Interviewer: What surface of the target does this binder cover?

Designer: A mostly helical face of an Acidobacteriota bacterium protein, the RsbT co-antagonist protein RsbRD N-terminal domain-containing protein. The surface is rich in charged and polar side chains, with some leucines and prolines among them. The binder is an antibody Fv. Nothing here comes from an assay: the structures and all effects on binding are model predictions.

Interviewer: The target sequence is: MDMNTVIGVVERNAGKLAERWLERLHKEAGMEDYAREPAPFLLDHVRDAYQEIGTYLDQPRHQVIAEHFRATGMRRRERGLPLAEVIRAVQLARTVLWQYVIEQGIFDSTVNLYQALNLYRQIVTFFDQAVLYAVEGYFETASGEP

The starting antibody, numbered sequentially along each chain, is: VH: QVQLQESGPGLVKPSETLSLTCTVSGGSISDKEYSWGWIRQPPGKGLEWIGSIDSSGNTYYNPSLKSRVTISVDTSKNQFSLKMNSMTAADTAVYYCARLSGGSSNPRYQGRYEAIDYWGQGTLVTVSS VL: QSALTQPPSVSGAPGQRVAISCTGSSAIINDDNYVHWYQQLPRTAPKLLIYGNYPANSGVPDRFSGSQSGTSASLVITGLQPEDEADYFCQSWDISLNALVFGTGTKVTVL

The two are predicted to dock like this:
């Protein structure tokens, strides 16, 4: 299964991945404040990210994507969520994504090894940037606020 | 704590237009994460979705009602509204305004996850003959 | 007729388990759609009880759970309580109509 096919499978199954992420969140130590948030808040944001994952992996530094994740960080601060939990939530989303990619058999053939390593590099790059943008947004003051 | 409050007439004559307004407090109607909508429930019966409007102004209507329904937003008043033309006795119901979550910007997944996460108290609208 | 079918009523004694089914076509209930559940207590507005397969918020008692498989979804109440007596509605999205669809509703009676 090639990289583009695996990305397409992820996008089509984003709802299931979001559910896996939520199950992991509820089991993760130190995530108590985040885990109390309503299910729509928790599932919708991570599901939407998985639905657009191909776009995010292709251009992780694009200004529109950067603004989106900065806004995400700001909104989590406004809800009173600790920054450590916000970062861990993003890290869990990466872990869930990569485990799902492995399950799709990208490592079943040595012919696919280069594609698998390249996909892993793209995933790491994207999630590193998403954390950076979320931290930047977390510390920004919304216009007109004290 | 978002809160939704319906306002408008409780009595409408047949063939006239229903006009209801929902006032949003404890949140912003411009919040890109939410859509705003209307649901009705005839007395003693089930629920029927009327339509919704997203933060970009796109409207989505129940196909059976689409020809006579208009939903609009007034951001300066933090309100959204329902207009329904050509009312009949069959339109007698409790009308609820609602906040919807679970929207997607991807057209392939439009609506697939949407739920009503907050409901107004509802207002009874009677169409007298 | 609603495209999402529920039993008109179910009943149980306090402490018992009840299950409410919600069935529809693959255009409405499928692996890509969430199925949600609402509780409507007598003379009140509905409230979101289950978002997808999960409690909508921390205020929802642990005895409520949702599941979905194929073209069917289920709401289960374990340890039924007198305050659970209400109408319950499932809801999803019909991709063929581009419309939000509610189930026919189920009245839960506590004996």
């Amino acid at each position: 299964m090639d990289m583009n096919t695996v990305i397409g499978v992820v996008e089509r199954n984003a709802g299931k991945l979001a559910e896996r992420w939520l199950e992991r969140l509820h089991k993760e130590a130190g995530m108590e404040d985040y885990a109390r948030e309503p299910a729509p808040f928790l599932l919708d944001h991570v599901r939407d990210a998985y639905q657009e994952i191909g776009t995010y992996l292709d251009q992780p530094r694009h200004q529109v994507i950067a603004e989106h994740f900065r806004a995400t960080g700001m909104r989590r601060r406004e809800r009173g969520l600790p920054l450590a939990e916000v970062i861990r939530a993003v890290q869990l989303a990466r872990t869930v994504l990569w485990q799902y990619v492995i399950e799709q058999g990208i490592f079943d053939s040595t012919v696919n090894l280069y594609q698998a390593l390249n996909l892993y590099r793209q995933i790491v790059t994207f999630f590193d940037q998403a954390v950076l943008y979320a931290v930047e947004g977390y510390f920004e003051t919304a216009s007109g606020e004290p | 704590q978002v809160q939704l409050q319906e306002s408008g007439p409780g009595l409408v004559k047949p063939s006239e237009t229903l006009s209801l307004t929902c006032t949003v407090s404890g949140g912003s109607i411009s919040d890109k994460e939410y859509s705003w909508g209307w649901i009705r429930q005839p007395p003693g019966k089930g629920l029927e979705w009327i339509g919704s409007i997203d933060s970009s102004g796109n409207t989505y209507y129940n196909p059976s009602l689409k020809s006579r329904v208009t939903i609009s937003v007034d951001t300066s008043k933090n309100q959204f509204s329902l207009k329904m033309n050509s009312m009949t006795a069959a339109d007698t119901a409790v009308y609820y305004c609602a906040r919807l979550s679970g929207g997607s910007s991807n057209p392939r997944y439009q609506g697939r996850y949407e739920a009503i996460d907050y409901w107004g108290q509802g207002t009874l609208v009677t169409v007298s003959s | 007729q609603s495209a999402l079918t529920q039993p008109p009523s179910v009943s149980g004694a306090p402490g018992q388990r009840v299950a409410i089914s919600c069935t529809g076509s693959s255009a409405i209930i499928n692996d890509d759609n969430y199925v949600h559940w609402y509780q409507q207590l007598p003379r009140t507005a509905p409230k979101l009880l289950i978002y997808g397969n999960y409690p909508a918020n921390s205020g929802v008692p642990d005895r409520f759970s949702g599941s979905q498989s194929g073209t069917s979804a289920s709401l289960v109440i374990t340890g039924l309580q007198p305050e659970d007596e209400a109408d319950y509605f499932c809801q999803s999205w019909d991709i063929s109509l581009n419309a939000l669809v509610f189930g026919t509703g189920t009245k839960v009676t506590v004996l």

With antibody residues marked VH or VL and target residues unmarked, what happens with VH lysine 32 to serine?

Designer: VH Lys32, in CDR-H1, has no stable contact with the target. The calculation is indifferent to the substitution, so the starting antibody remains the working design. Serine finds no partner either. Elsewhere, VL Tyr34 gains packing against Arg47 and VL Asn53 a hydrogen bond to Glu19, without net benefit.

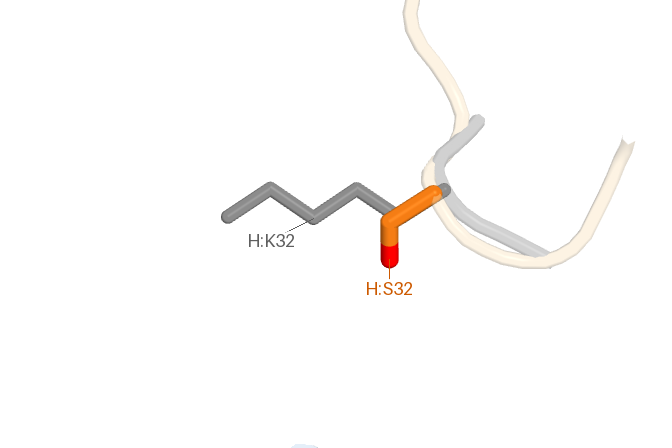
VH lysine 32 to serine, with the old side chain gray and the new one orange; target residues, blue in close-ups, are too distant to appear here. These views use one predicted model apiece and draw its polar contacts as dashes; the text goes by what most predictions agree on, which may be fewer bonds.

Interviewer: What about VH tyrosine 109 to tryptophan?

Designer: This CDR-H3 tyrosine rests against Gln51 and hydrogen-bonds to the backbone of Glu11. The variant is disfavored by the calculation. Tryptophan lies against Glu11, Arg12 and Gln51, but the backbone bond disappears, as does the bond from VH Ser104 to Gln51. The larger ring may fit less well beside these polar groups, despite touching more surface.

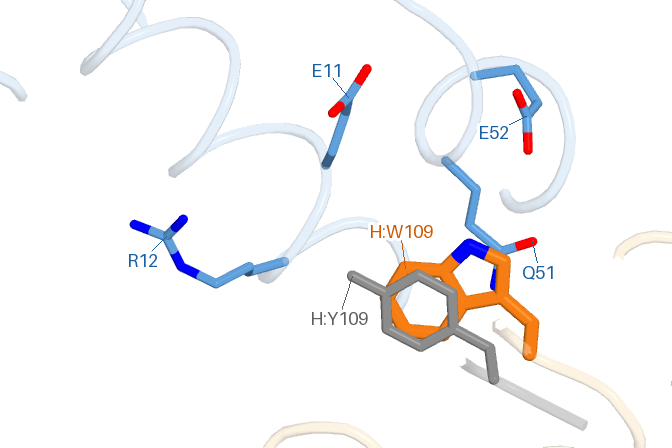
VH tyrosine 109 to tryptophan, beside Glu11, Arg12, Gln51 and Glu52.

Interviewer: And VL serine 58 to tryptophan?

Designer: VL Ser58, in CDR-L2, only grazes Arg36. The calculation strongly disfavors tryptophan here. It yields no reliable bound arrangement, so there are no new contacts to interpret. Possibly this edge of the interface lacks room for so large a ring.

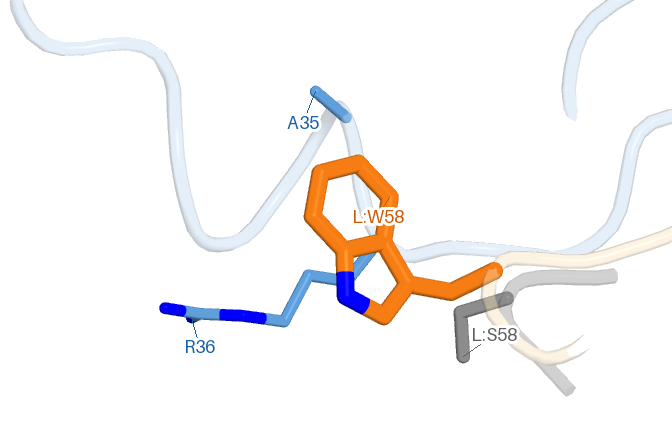
VL serine 58 to tryptophan, near Ala35 and Arg36.

Interviewer: In the same loop, how does VL asparagine 53 to serine fare?

Designer: The asparagine makes only glancing contact with Glu19. Serine is favored by the calculation and enters the working design. A backbone hydrogen bond now links this position to Glu19, and VL Tyr34 also settles against that glutamate. VL Tyr54 gains packing and a hydrogen bond with His26, giving up its packing on Glu19 and its bond to Glu23, while VH Glu33 stops leaning on His45. The shorter side chain may let the loop sit more comfortably against the helix.

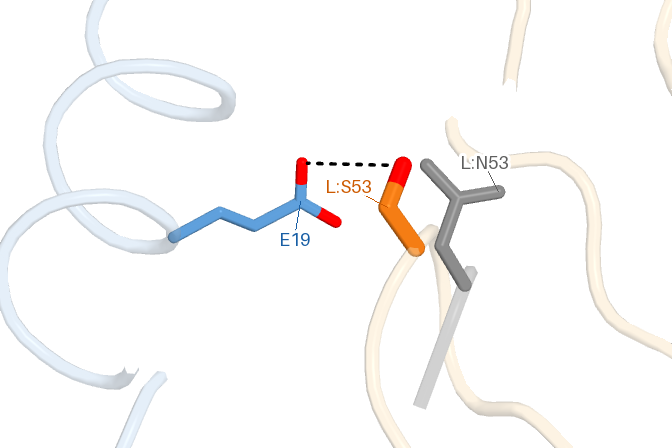
VL asparagine 53 to serine, next to Glu19.

Interviewer: What does VH tyrosine 113 to glutamine do?

Designer: VH Tyr113, in CDR-H3, lies against Arg47 and hydrogen-bonds to Gln51. This variant is heavily disfavored, and the model cannot place it on the target with confidence. Glutamine can still form hydrogen bonds, so the likely loss is the ring, which offers arginine a flat surface and holds the hydroxyl in position.

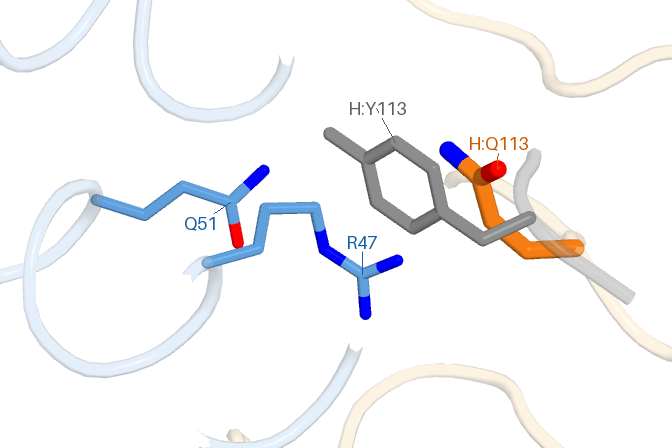
VH tyrosine 113 to glutamine, with Arg47 and Gln51.

Interviewer: And its neighbor, VH arginine 112 to tyrosine?

Designer: The arginine has no persistent target contact. The calculation favors this variant, which becomes the working design. Tyrosine has no steady partner either, but VH Ser105 gains a backbone hydrogen bond with Asp48 and VL Tyr51 a hydrogen bond to Arg47, while the salt bridge from VH Asp31 to Arg75 is lost. The benefit is presumably indirect, perhaps through the shape of CDR-H3.

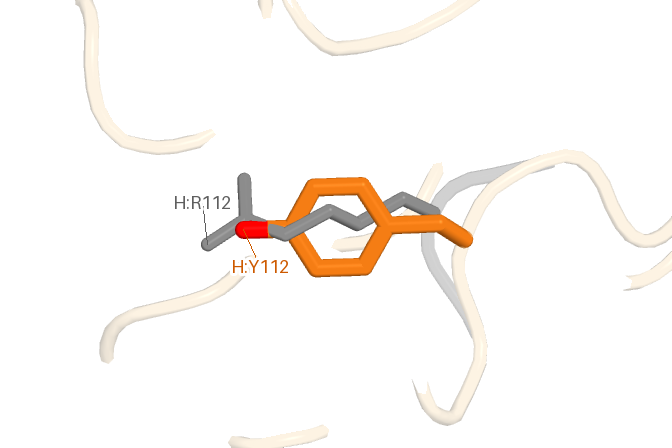
VH arginine 112 to tyrosine, with no target residue near enough to draw.

Interviewer: What comes of VL alanine 56 to asparagine?

Designer: This CDR-L2 alanine and Ala39 share a hydrogen bond between their backbones. Asparagine is disfavored, so alanine stays. The same bond persists in the variant, and the contacts do not explain the result.

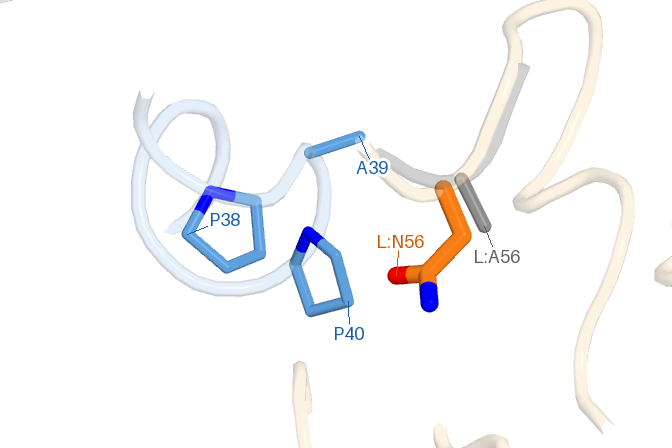
VL alanine 56 to asparagine, alongside Pro38, Ala39 and Pro40.

Interviewer: How about VH serine 105 to aspartate?

Designer: In the working design, this CDR-H3 serine holds Asp48 through both backbone and side-chain hydrogen bonding. The substitution is disfavored by the calculation. Those bonds give way to a negative charge close to Asp48, and VH Gly103 and VL Tyr51 lose their hydrogen bonds to Arg47. Repulsion between the carboxylates probably unsettles the loop.

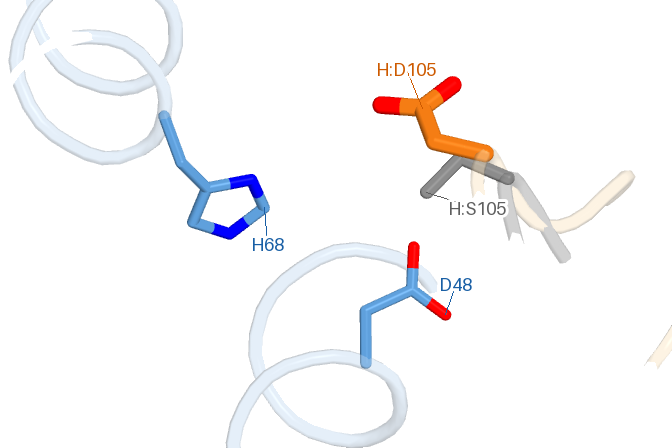
VH serine 105 to aspartate, with Asp48 and His68.

Interviewer: And one position earlier, VH serine 104 to aspartate?

Designer: VH Ser104 hydrogen-bonds to Asp48 and Gln51. Here aspartate is strongly disfavored. It keeps the bond to Gln51 and even forms a salt bridge with Arg47, but it also sits close to Asp48. VH Ser105 loses its bonds to Asp48, and VH Gly103 its backbone bond to Arg47. A new salt bridge apparently cannot pay for charge repulsion and a disrupted network.

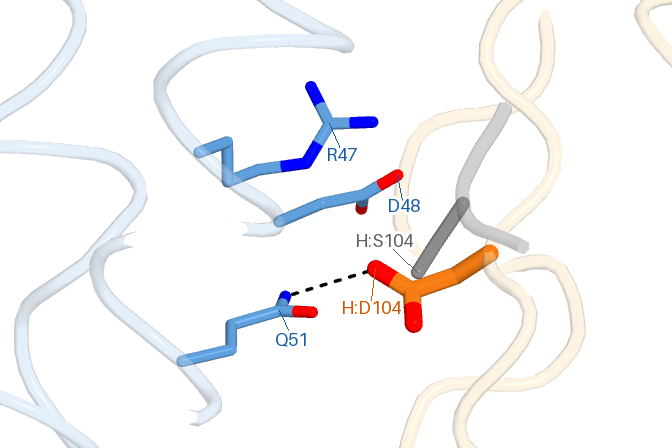
VH serine 104 to aspartate, among Arg47, Asp48 and Gln51.

Interviewer: In CDR-L1, what happens with VL tyrosine 34 to tryptophan?

Designer: The tyrosine nestles against Gly15, Glu19 and Arg47 and hydrogen-bonds to the Gly15 backbone. The calculation disfavors the replacement. Tryptophan still touches Gly15 and Arg47 and reaches Leu43, but loses the hydrogen bond and the Glu19 contact. The backbone bonds from VH Gly103 to Arg47 and VL Ser53 to Glu19 also go. Both the missing hydroxyl and the altered ring shape may contribute.

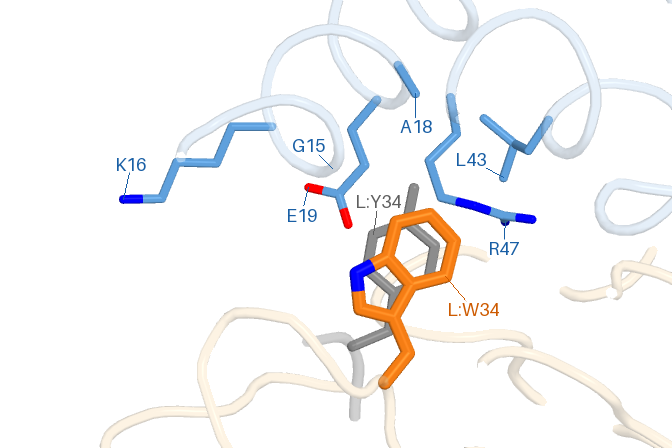
VL tyrosine 34 to tryptophan, with neighbors including Gly15, Glu19, Leu43 and Arg47.

Interviewer: What about VL tyrosine 34 to histidine?

Designer: It replaces the same tyrosine, set against Gly15, Glu19 and Arg47. Histidine is disfavored by a wide margin, with no trustworthy model of the complex. Since both a larger and a smaller ring fall short, the site seems to suit tyrosine's particular reach and hydroxyl.

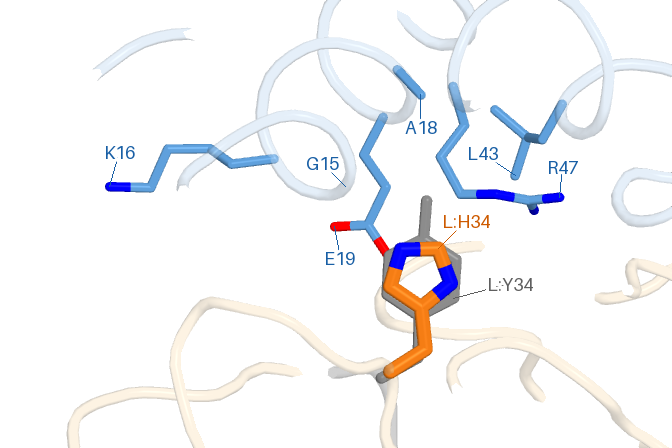
VL tyrosine 34 to histidine, with neighbors including Gly15, Glu19, Leu43 and Arg47.

Interviewer: And VH tyrosine 109 to leucine?

Designer: In the current working design, this tyrosine simply rests on Gln51. Leucine is disfavored by the calculation and hardly reaches that glutamine. Taken with the tryptophan variant, this suggests that the fit of the tyrosine ring matters more than bulk or hydrophobicity alone.

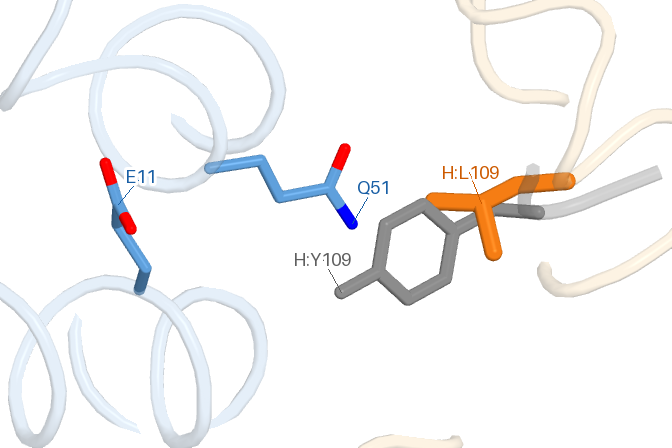
VH tyrosine 109 to leucine, near Glu11 and Gln51.

Interviewer: How does VL tyrosine 54 to phenylalanine fare?

Designer: At this stage, the CDR-L2 tyrosine lies across Glu19, Leu22 and Glu23 and hydrogen-bonds to the Glu19 backbone. Phenylalanine is favored and joins the working design. It gives up the bond, keeps the packing and adds His26. Farther away, VH Asp31 regains its salt bridge with Arg75 and VH Glu33 hydrogen-bonds to His45. Leucine and the carbon portions of the surrounding side chains plausibly form a patch that suits a plain ring.

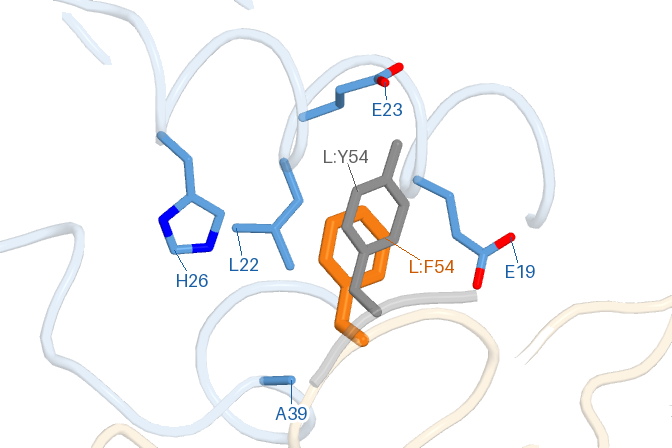
VL tyrosine 54 to phenylalanine, with Glu19, Leu22, Glu23 and His26.

Interviewer: What does VL tryptophan 93 to serine do?

Designer: This CDR-L3 tryptophan makes no lasting contact with the target. The calculation disfavors serine, so tryptophan is kept. Serine has no stable contact either, and the salt bridge from VH Asp31 to Arg75 disappears. The large ring may support neighboring antibody loops, though the target contacts cannot establish that.

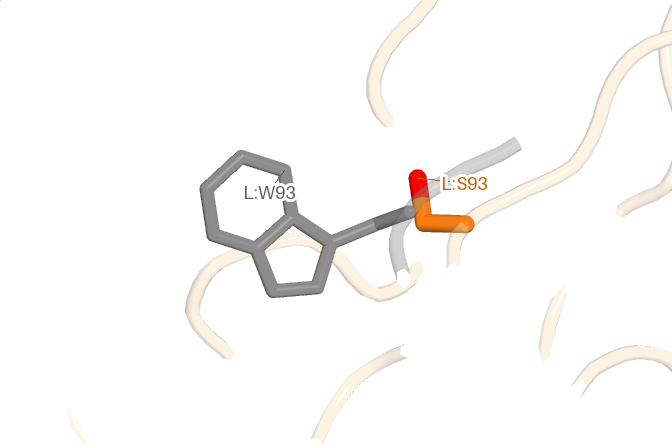
VL tryptophan 93 to serine, with no target residue close enough to show.

Interviewer: Which design comes out best overall?

Designer: The one combining VL asparagine 53 to serine, VH arginine 112 to tyrosine and VL tyrosine 54 to phenylalanine. The calculation strongly favors it over the start, and its interface is predicted with confidence.

Its sequence is: VH: QVQLQESGPGLVKPSETLSLTCTVSGGSISDKEYSWGWIRQPPGKGLEWIGSIDSSGNTYYNPSLKSRVTISVDTSKNQFSLKMNSMTAADTAVYYCARLSGGSSNPRYQGYYEAIDYWGQGTLVTVSS VL: QSALTQPPSVSGAPGQRVAISCTGSSAIINDDNYVHWYQQLPRTAPKLLIYGSFPANSGVPDRFSGSQSGTSASLVITGLQPEDEADYFCQSWDISLNALVFGTGTKVTVL

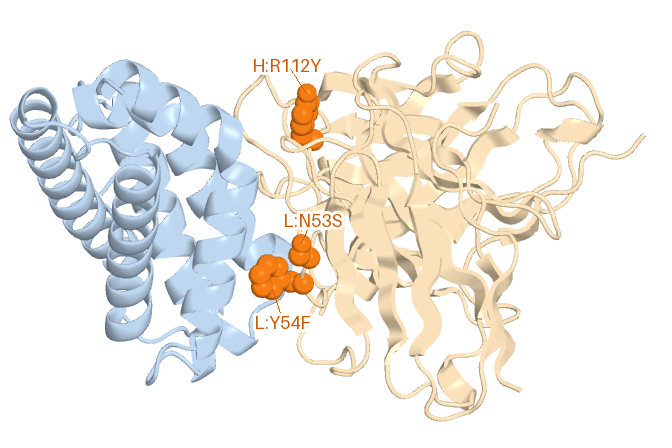
The whole final complex, with the target pale blue, the binder pale orange and the side chains that differ from the start as orange spheres.

Interviewer: So what does this target want from a binder?

Designer: The predictions favor well-fitted aromatic rings against its helices: tyrosine at VH 113 and VL 34 around Arg47, tyrosine at VH 109 on Gln51, and phenylalanine at VL 54 over Leu22 and His26. Beside the acidic residues they favor small, neutral hydrogen-bonding side chains, namely serine at VH 104 and 105 for Asp48 and at VL 53 for Glu19. VH Asp31 and VH Glu33 at Arg75, and VL Tyr51 against Ala39, Pro40 and Leu43, extend the modelled interface, although no variant probes them.

Away from direct contact, the predictions prefer tyrosine at VH 112 and tryptophan at VL 93. They argue against negative charge next to Asp48, tryptophan at VL 58, asparagine at VL 56, and trading a well-seated tyrosine for a larger ring or a smaller side chain.